# Side-chain swaps in an antibody Fv against a Chloroflexota cyclase

The starting design was an antibody Fv modelled against a largely helical face of a cyclase from Chloroflexota, whose sequence here may represent a single domain.

Target: MATLFVHHKVKDYAAWRKVFDDLTSMRTGYGCTGHKVFQSPNDPNEITIFTEWKNVDQAKAYATSSDLAEGMKNAGVMSQPDVAFLVEA

Starting design: VH: QVQLVQSGAEVKKPGSSVKVSCKASGYTFNTAAIHWVRQAPGQGLEWIGYITPAQGKAEYNQKFKDKATITADESTNTAYMELSSLRSEDTAVYYCARFRLTFDYWGQGTLVTVSS VL: DIQMTQSPSTLSASVGDRVTITCSASSSVSLLHWYQQKPGKAPKLLIYTASKLQSGVPARFSGSGSGTEFTLTISSLQPDDFATYYCHQNRNGRSTFGQGTKVEVK

Predicted structure:
């Protein structure tokens, strides 16, 4: 129904991925139905994440939550994320 | 205020089943997973699984995959856990807990006693 | 699954003592949580994400550590602090707890 796109650089993918995985129950609790994580072929620490949601409101609730901010605080995100809320055309 | 209220204690015979309820209030039910954790007498905490009410999807600790069935009813803000084929070693207090970043709110626990 | 090992299993202490409980993970975890449990009661969240104090928890509680080694500290033990303490991780949505540390009166 809806996709949340996030793109950013991280200090270390493996460390970031552990935090991302530690937050699985939080994401699914907000309504996440799946995810895919991609690394740039030129930089393994430049990552793009797609998370799937039943609707945009669930994705927005997650993306703007203080829970996500606190959980990701030590994940090593190095840049301002590019964020988009998408629906299939 | 967030509150999780569980159903009362149960005494069951081996081979039977039990369904424990966990009624949530004080928050939007579809914004958090509900997890189930058990504690046998004198023992530590053991994670069973969770449900995401937003999708009605449950995930399980492999140990409990054939023992527990976790469901939710959004119309009553209630999560359920059914335990089947009860054995004496299933005697424990069973907790539900809300998970957003942590297990921040817990139910009061439900004692399930399995004895002949 | 990530195994969590607490040390010590039981600790005898007096009011006013500094108490330290350790939690070791079998592989690196990013987020670690601590709970207090008293007999006949549900666990209560004390510390989340290794070092963040839950609202309403006294400042004498603190947490530290990263990777595989984490510590819960009570700077000056109070009568209300005799309880069992558990560490917890939830990587990939799969929770495991330490076996618990019982802090009892000396």
């Amino acid at each position: 129904m809806a996709t949340l796109f996030v793109h950013h650089k991280v200090k270390d993918y493996a460390a970031w991925r552990k935090v991302f995985d530690d937050l699985t129950s939080m994401r699914t609790g907000y309504g996440c139905t799946g995810h895919k994580v991609f690394q740039s072929p030129n930089d393994p620490n430049e990552i793009t994440i797609f998370t799937e949601w039943k609707n945009v409101d669930q994705a927005k609730a997650y993306a703007t939550s203080s829970d996500l901010a606190e959980g990701m605080k030590n994940a090593g995100v190095m840049s301002q994320p590019d964020v988009a809320f998408l629906v299939e055309a | 205020q967030v509150q999780l209220v569980q159903s009362g204690a149960e005494v069951k015979k081996p081979g039977s089943s039990v369904k424990v309820s966990c009624k949530a209030s004080g928050y939007t039910f579809n914004t958090a997973a509900i997890h189930w954790v058990r504690q046998a007498p004198g023992q530590g905490l053991e994670w069973i699984g969770y449900i995401t009410p937003a999708q009605g999807k449950a995930e399980y600790n492999q140990k409990f995959k054939d023992k527990a069935t976790i469901t939710a009813d959004e119309s009553t803000n209630t999560a359920y856990m059914e335990l089947s084929s009860l054995r004496s070693e299933d005697t424990a207090v069973y907790y539900c807990a809300r998970f957003r970043l942590t297990f921040d709110y817990w139910g009061q626990g439900t004692l399930v006693t399995v004895s002949s | 699954d990530i195994q969590m090992t607490q040390s010590p299993s039981t600790l005898s202490a007096s009011v006013g003592d500094r108490v330290t409980i350790t939690c070791s993970a079998s592989s690196s975890v990013s987020l670690l949580h601590w709970y207090q449990q008293k007999p006949g009661k549900a666990p209560k969240l004390l510390i989340y994400t290794a070092s963040k104090l839950q609202s309403g928890v006294p400042a004498r509680f603190s947490g530290s550590g990263s990777g595989t080694e984490f510590t819960l500290t009570i700077s000056s033990l109070q009568p209300d602090d005799f309880a069992t303490y558990y560490c917890h991780q939830n990587r990939n949505g799969r929770s495991t707890f330490g076996q618990g540390t019982k802090v009892e009166v000396k």

All structures and binding changes were computed from predicted interfaces, not measured. Binder residues carry H: or L: for the heavy or light chain, and target residues have no prefix. Numbering is sequential along each chain and follows no antibody scheme.

The heavy chain lay along S25 to T33, with a backbone hydrogen bond between H:A32 and G29, and its CDR-H3 reached D67, E70 and G71. The light chain covered K18 to S25 with CDR-L1 and CDR-L3, and met E70 through L:Y48 and L:K52. Each trial was built on the current lead, the best design so far, and compared with it.

## Trial 1: L:R91S

In CDR-L3, L:R91 rested against K18, D21 and D22, its positive charge close to that of K18. There was reason to expect that serine made binding neither stronger nor weaker, and the swap was not kept. Serine formed a hydrogen bond to D22, but this and the relief of repulsion may have been offset by lost packing.

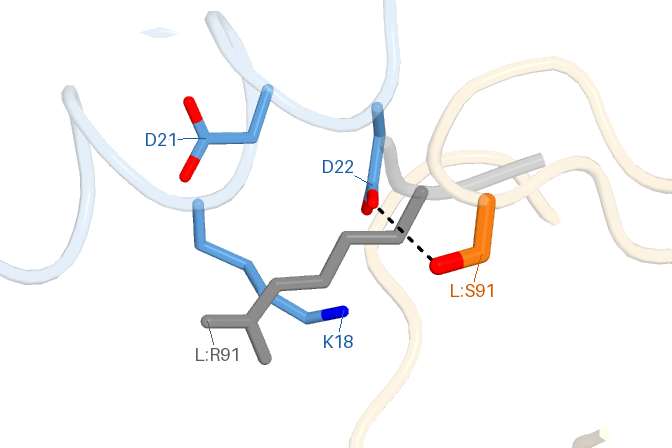
L:R91S beside K18, D21 and D22, with the old side chain gray, the new one orange and target residues blue. Throughout, dashed lines are the polar contacts of just the one model drawn; the description keeps to bonds found in a majority of the models.

## Trial 2: L:Y48W and L:N90T

The framework residue L:Y48 lay against E70, while L:N90 in CDR-L3 hydrogen-bonded to S25. With tryptophan and threonine in their places, affinity was estimated to be lower than that of the current lead. No reliable pose emerged, so the loss could not be traced to a contact or to either swap.

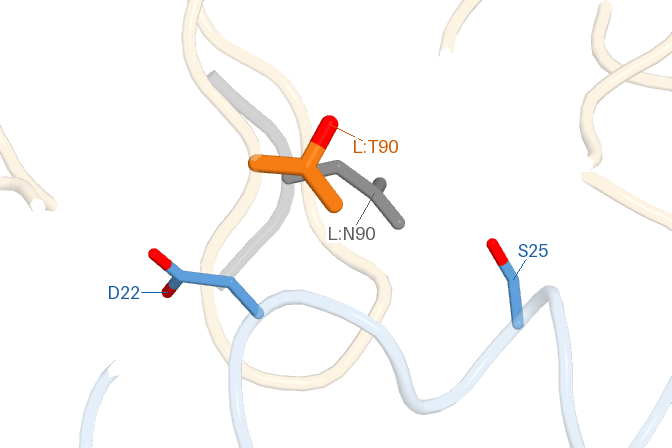
L:N90T with D22 and S25.

## Trial 3: H:T31P

H:T31 in CDR-H1 leaned on Y30. The prediction for proline was that binding went sharply down. The variant could not be placed with confidence. Proline restricts the backbone and lacks an amide hydrogen, so it may have distorted the loop where the neighbouring H:A32 bonded to G29.

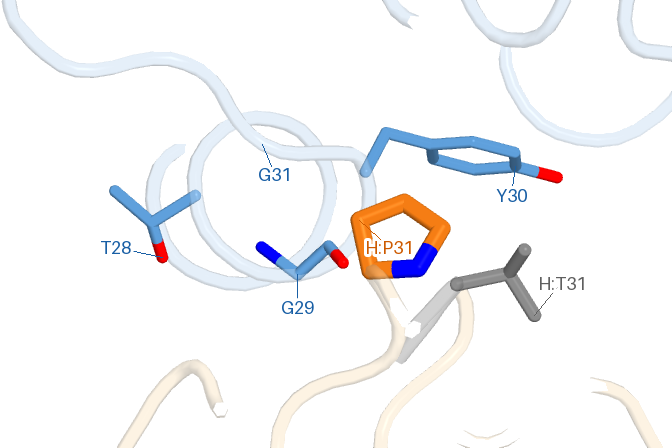
H:T31P, laid onto the earlier design's pose, with T28, G29, Y30 and G31.

## Trial 4: H:A54I and L:S30F

H:A54 in CDR-H2 only grazed G31 and Q58, whereas L:S30 in CDR-L1 sat against K18 and V19 and made a backbone hydrogen bond to D22. With both enlarged, the modelled complex seemed far more loosely bound. Its pose was uncertain, and crowding at either site was a possible cause.

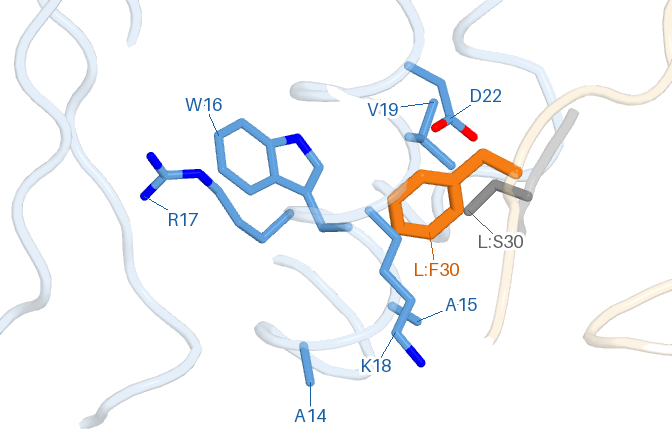
L:S30F, laid onto the earlier design's pose, near A15, K18, V19 and D22.

## Trial 5: H:A32T and L:R91L

Threonine replaced H:A32, the CDR-H1 backbone partner of G29, and leucine replaced L:R91 beside K18, D21 and D22. There was reason to expect that the pair made binding much weaker. No dependable pose was obtained. A branched residue might have disturbed the backbone pairing, or leucine might have suited the charged patch poorly, but the effects were not separated.

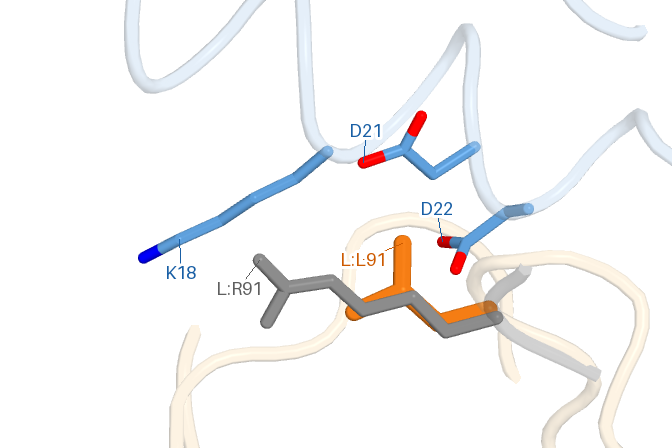
L:R91L, laid onto the earlier design's pose, with K18, D21 and D22.

## Trial 6: H:F99L and L:N90H

H:F99 in CDR-H3 contacted S25 and M26, and L:N90 hydrogen-bonded to S25. The affinity of the leucine and histidine variant was estimated to be higher than that of the current lead, and both swaps were carried forward.

The new side chains' contacts did not explain the gain, since H:L99 had no steady partner and L:H90 merely brushed L23. Elsewhere, H:R100 gained M26, H:T52 gained G29, and H:Q55 moved from G31 and T33 to T28. The pair may have let the Fv settle differently, though neither swap could be credited alone.

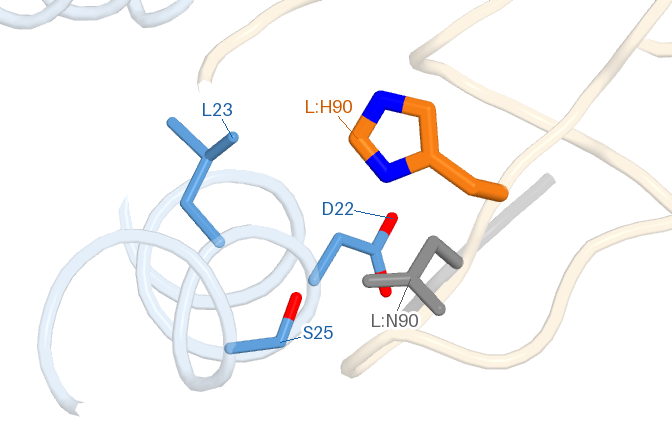
L:N90H with D22, L23 and S25.

## Trial 7: L:R91S

In the new lead, L:R91 remained near the like charge of K18 but packed only against D22. The prediction for serine was that binding went up, and the swap was kept. L:S91 preserved that packing and added a hydrogen bond to D22, while L:S30 regained contact with K18. Arginine probably had less to contribute here than in trial 1, which would explain why the same swap fared differently in the two backgrounds.

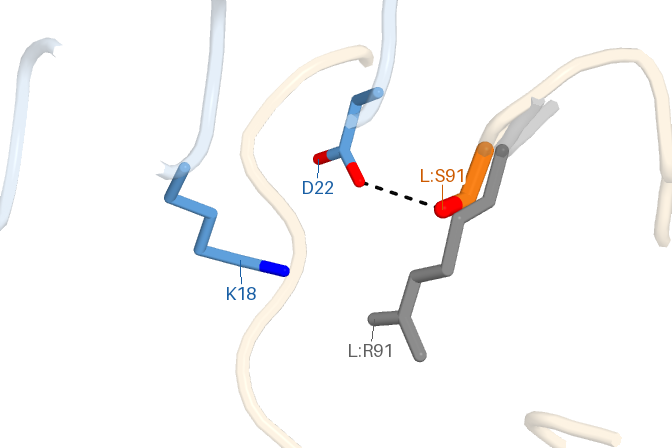
L:R91S with K18 and D22.

## Trial 8: H:T31Y

H:T31 still rested on Y30. With tyrosine there, the modelled complex seemed about as tightly bound, and the current lead stood. The ring kept Y30 and reached Q58 and A61, and L:K52 gained a salt bridge to E70. These additions brought no evident benefit, suggesting a position that had room for bulk but did not need it.

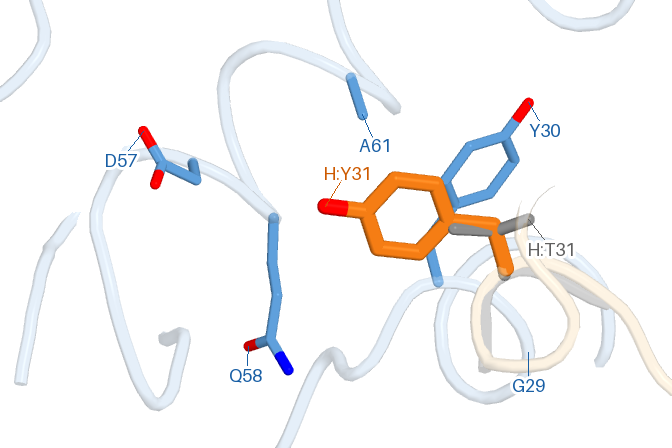
H:T31Y with Y30, Q58 and A61.

## Trial 9: H:L101V

H:L101 in CDR-H3 packed against L23, D67 and E70. Shortening it to valine was expected to make binding much weaker. Valine only skimmed L23, M26 and D67, and H:R100 lost its contact with M26. New contacts to S25 from H:L99 and L:H90 did not compensate. Leucine's extra reach was probably needed to span the two helical segments.

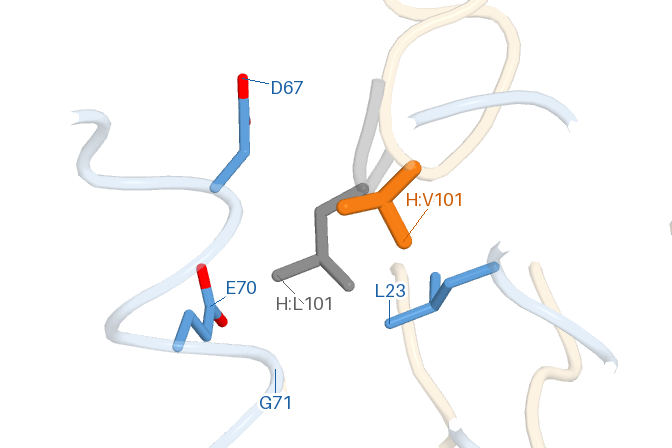
H:L101V with L23, D67, E70 and G71.

## Trial 10: H:R100G

The adjacent H:R100 lay against M26, Y30 and D67, with a hydrogen bond to Y30 and a salt bridge to D67. The glycine variant's affinity was estimated to be far lower than that of the current lead. Glycine hardly reached M26 and D67, although H:L101 gained a backbone hydrogen bond to D67. The likely cost was losing packing, hydrogen bonding and charge pairing at once, perhaps compounded by a more flexible loop.

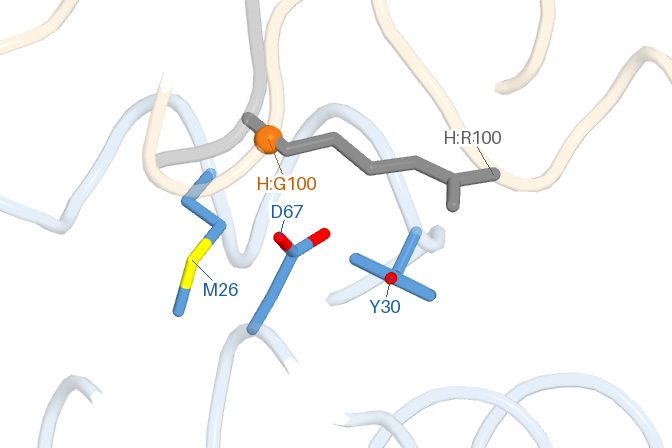
H:R100G with M26, Y30 and D67.

## Trial 11: L:Y48W and L:G93A

L:Y48 now both touched and hydrogen-bonded to E70, and L:G93 in CDR-L3 made a backbone hydrogen bond to S25. For tryptophan and alanine together, predicted binding was sharply down. L:W48 still contacted E70 and L:A93 met T24 and S25, but both hydrogen bonds disappeared, as did the one from H:R100 to Y30. Packing apparently substituted poorly for these polar contacts, although each swap's share remained unknown.

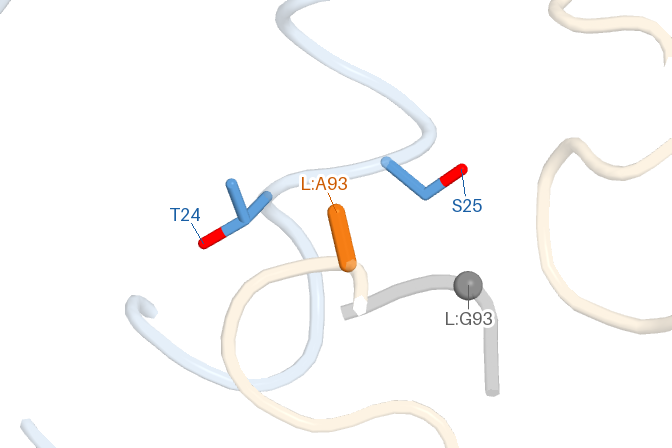
L:G93A with T24 and S25.

## Trial 12: L:S30K

L:S30 touched K18, hydrogen-bonded to D22 and made a backbone hydrogen bond to N74. With lysine, the computed complex seemed far more loosely bound. No pose could be trusted, but a long, positive side chain beside K18 plausibly brought both crowding and repulsion.

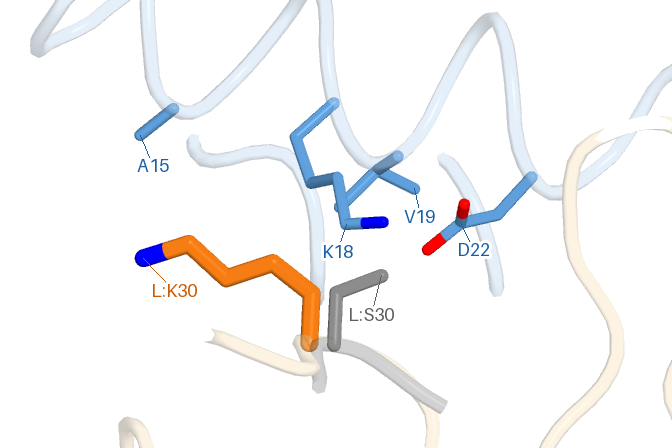
L:S30K with A15, K18, V19 and D22.

## Trial 13: L:S30T

The same serine, between K18, D22 and N74, was next replaced by threonine. There was reason to expect that this made binding weaker. Threonine kept the hydrogen bond to D22 and added contact with V19, but lost the backbone bond to N74. Even one extra methyl group may have shifted the loop, consistent with the poor predictions for the variants carrying lysine or phenylalanine here.

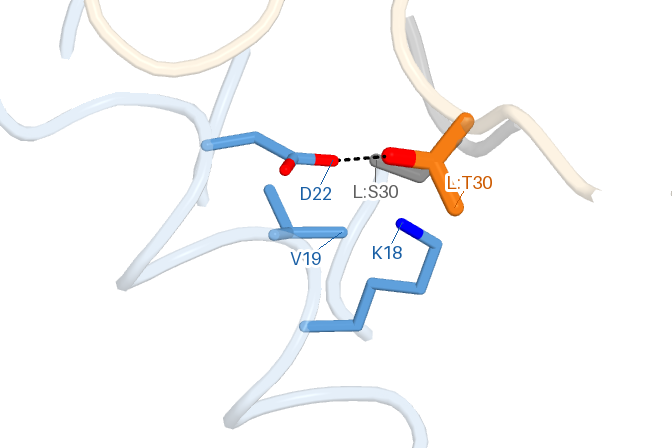
L:S30T with K18, V19 and D22.

## Trial 14: L:N92T

L:N92 in CDR-L3 paired backbone to backbone with D22, rested on T24 and hydrogen-bonded to the backbone of S25. The threonine variant's affinity was estimated to be lower than that of the current lead. Of those contacts only the bond to S25 was lost, suggesting that threonine's hydroxyl could not reach as far as asparagine's amide.

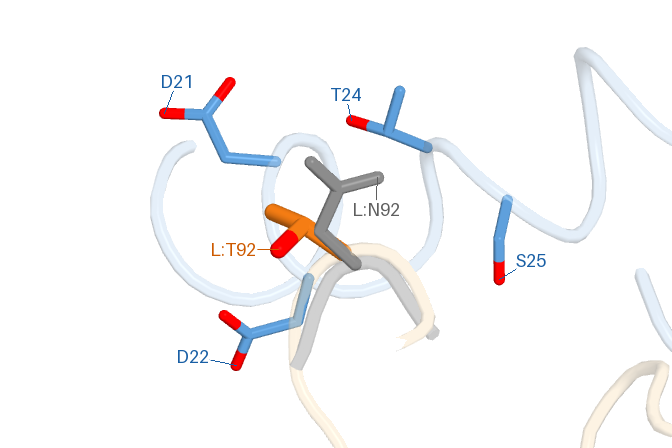
L:N92T with D21, D22, T24 and S25.

## Trial 15: H:A33L

H:A33 in CDR-H1 made only glancing contact with G29. The prediction for leucine was that binding went up, and the swap was kept. H:L33 packed against S25 and L:S30 gained V19, while H:Q55 released T28 and H:L101 released D67. The larger nonpolar side chain probably filled space that alanine had left empty, outweighing those losses.

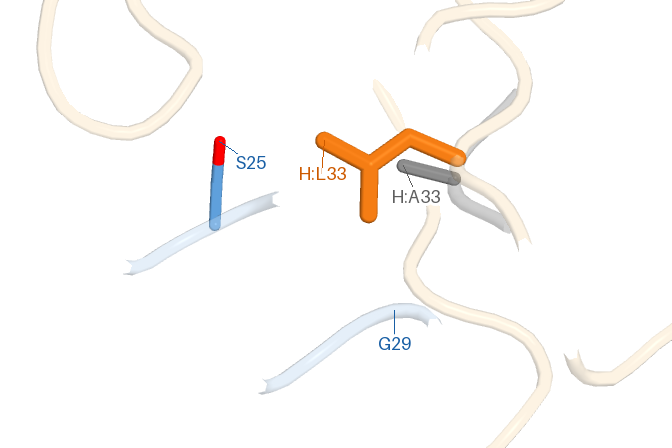
H:A33L with S25 and G29.

## The design carrying H:A33L, H:F99L, L:N90H and L:R91S

The best design overall combined these four swaps. Its interface was modelled with confidence, and it was predicted to bind far better than the starting design.

Final design: VH: QVQLVQSGAEVKKPGSSVKVSCKASGYTFNTALIHWVRQAPGQGLEWIGYITPAQGKAEYNQKFKDKATITADESTNTAYMELSSLRSEDTAVYYCARLRLTFDYWGQGTLVTVSS VL: DIQMTQSPSTLSASVGDRVTITCSASSSVSLLHWYQQKPGKAPKLLIYTASKLQSGVPARFSGSGSGTEFTLTISSLQPDDFATYYCHQHSNGRSTFGQGTKVEVK

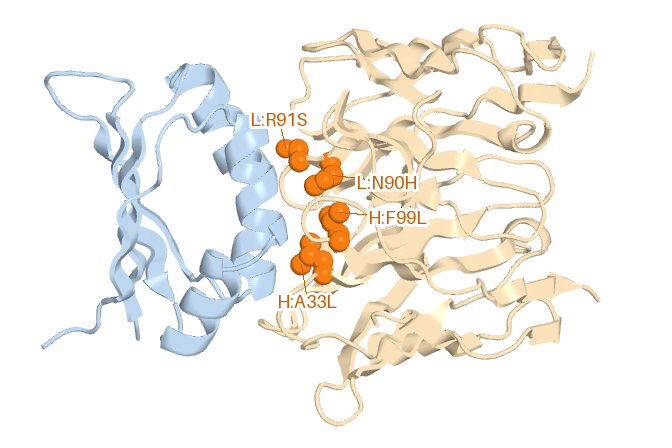
The whole final complex, with the target pale blue, the binder pale orange and side chains that differ from the start as orange spheres.

In the heavy chain, the predictions favored an arginine at H:100, pairing with D67 and bonding to Y30, and a leucine at H:101, long enough to reach L23 and E70. They also favored leucine at H:33 against S25, next to the backbone bond between H:A32 and G29. H:L99 and L:H90 were supported only as a pair.

In the light chain, they favored compact polar residues around D22 to S25: serine at L:30, asparagine at L:92 and, once that pair was present, serine at L:91. L:Y48 and L:G93 appeared worth retaining for their hydrogen bonds to E70 and S25, although the evidence came from combined swaps. The predictions argued against proline at H:31, shorter side chains at H:100 or H:101, added bulk or positive charge at L:30, and threonine in place of the amide at L:92.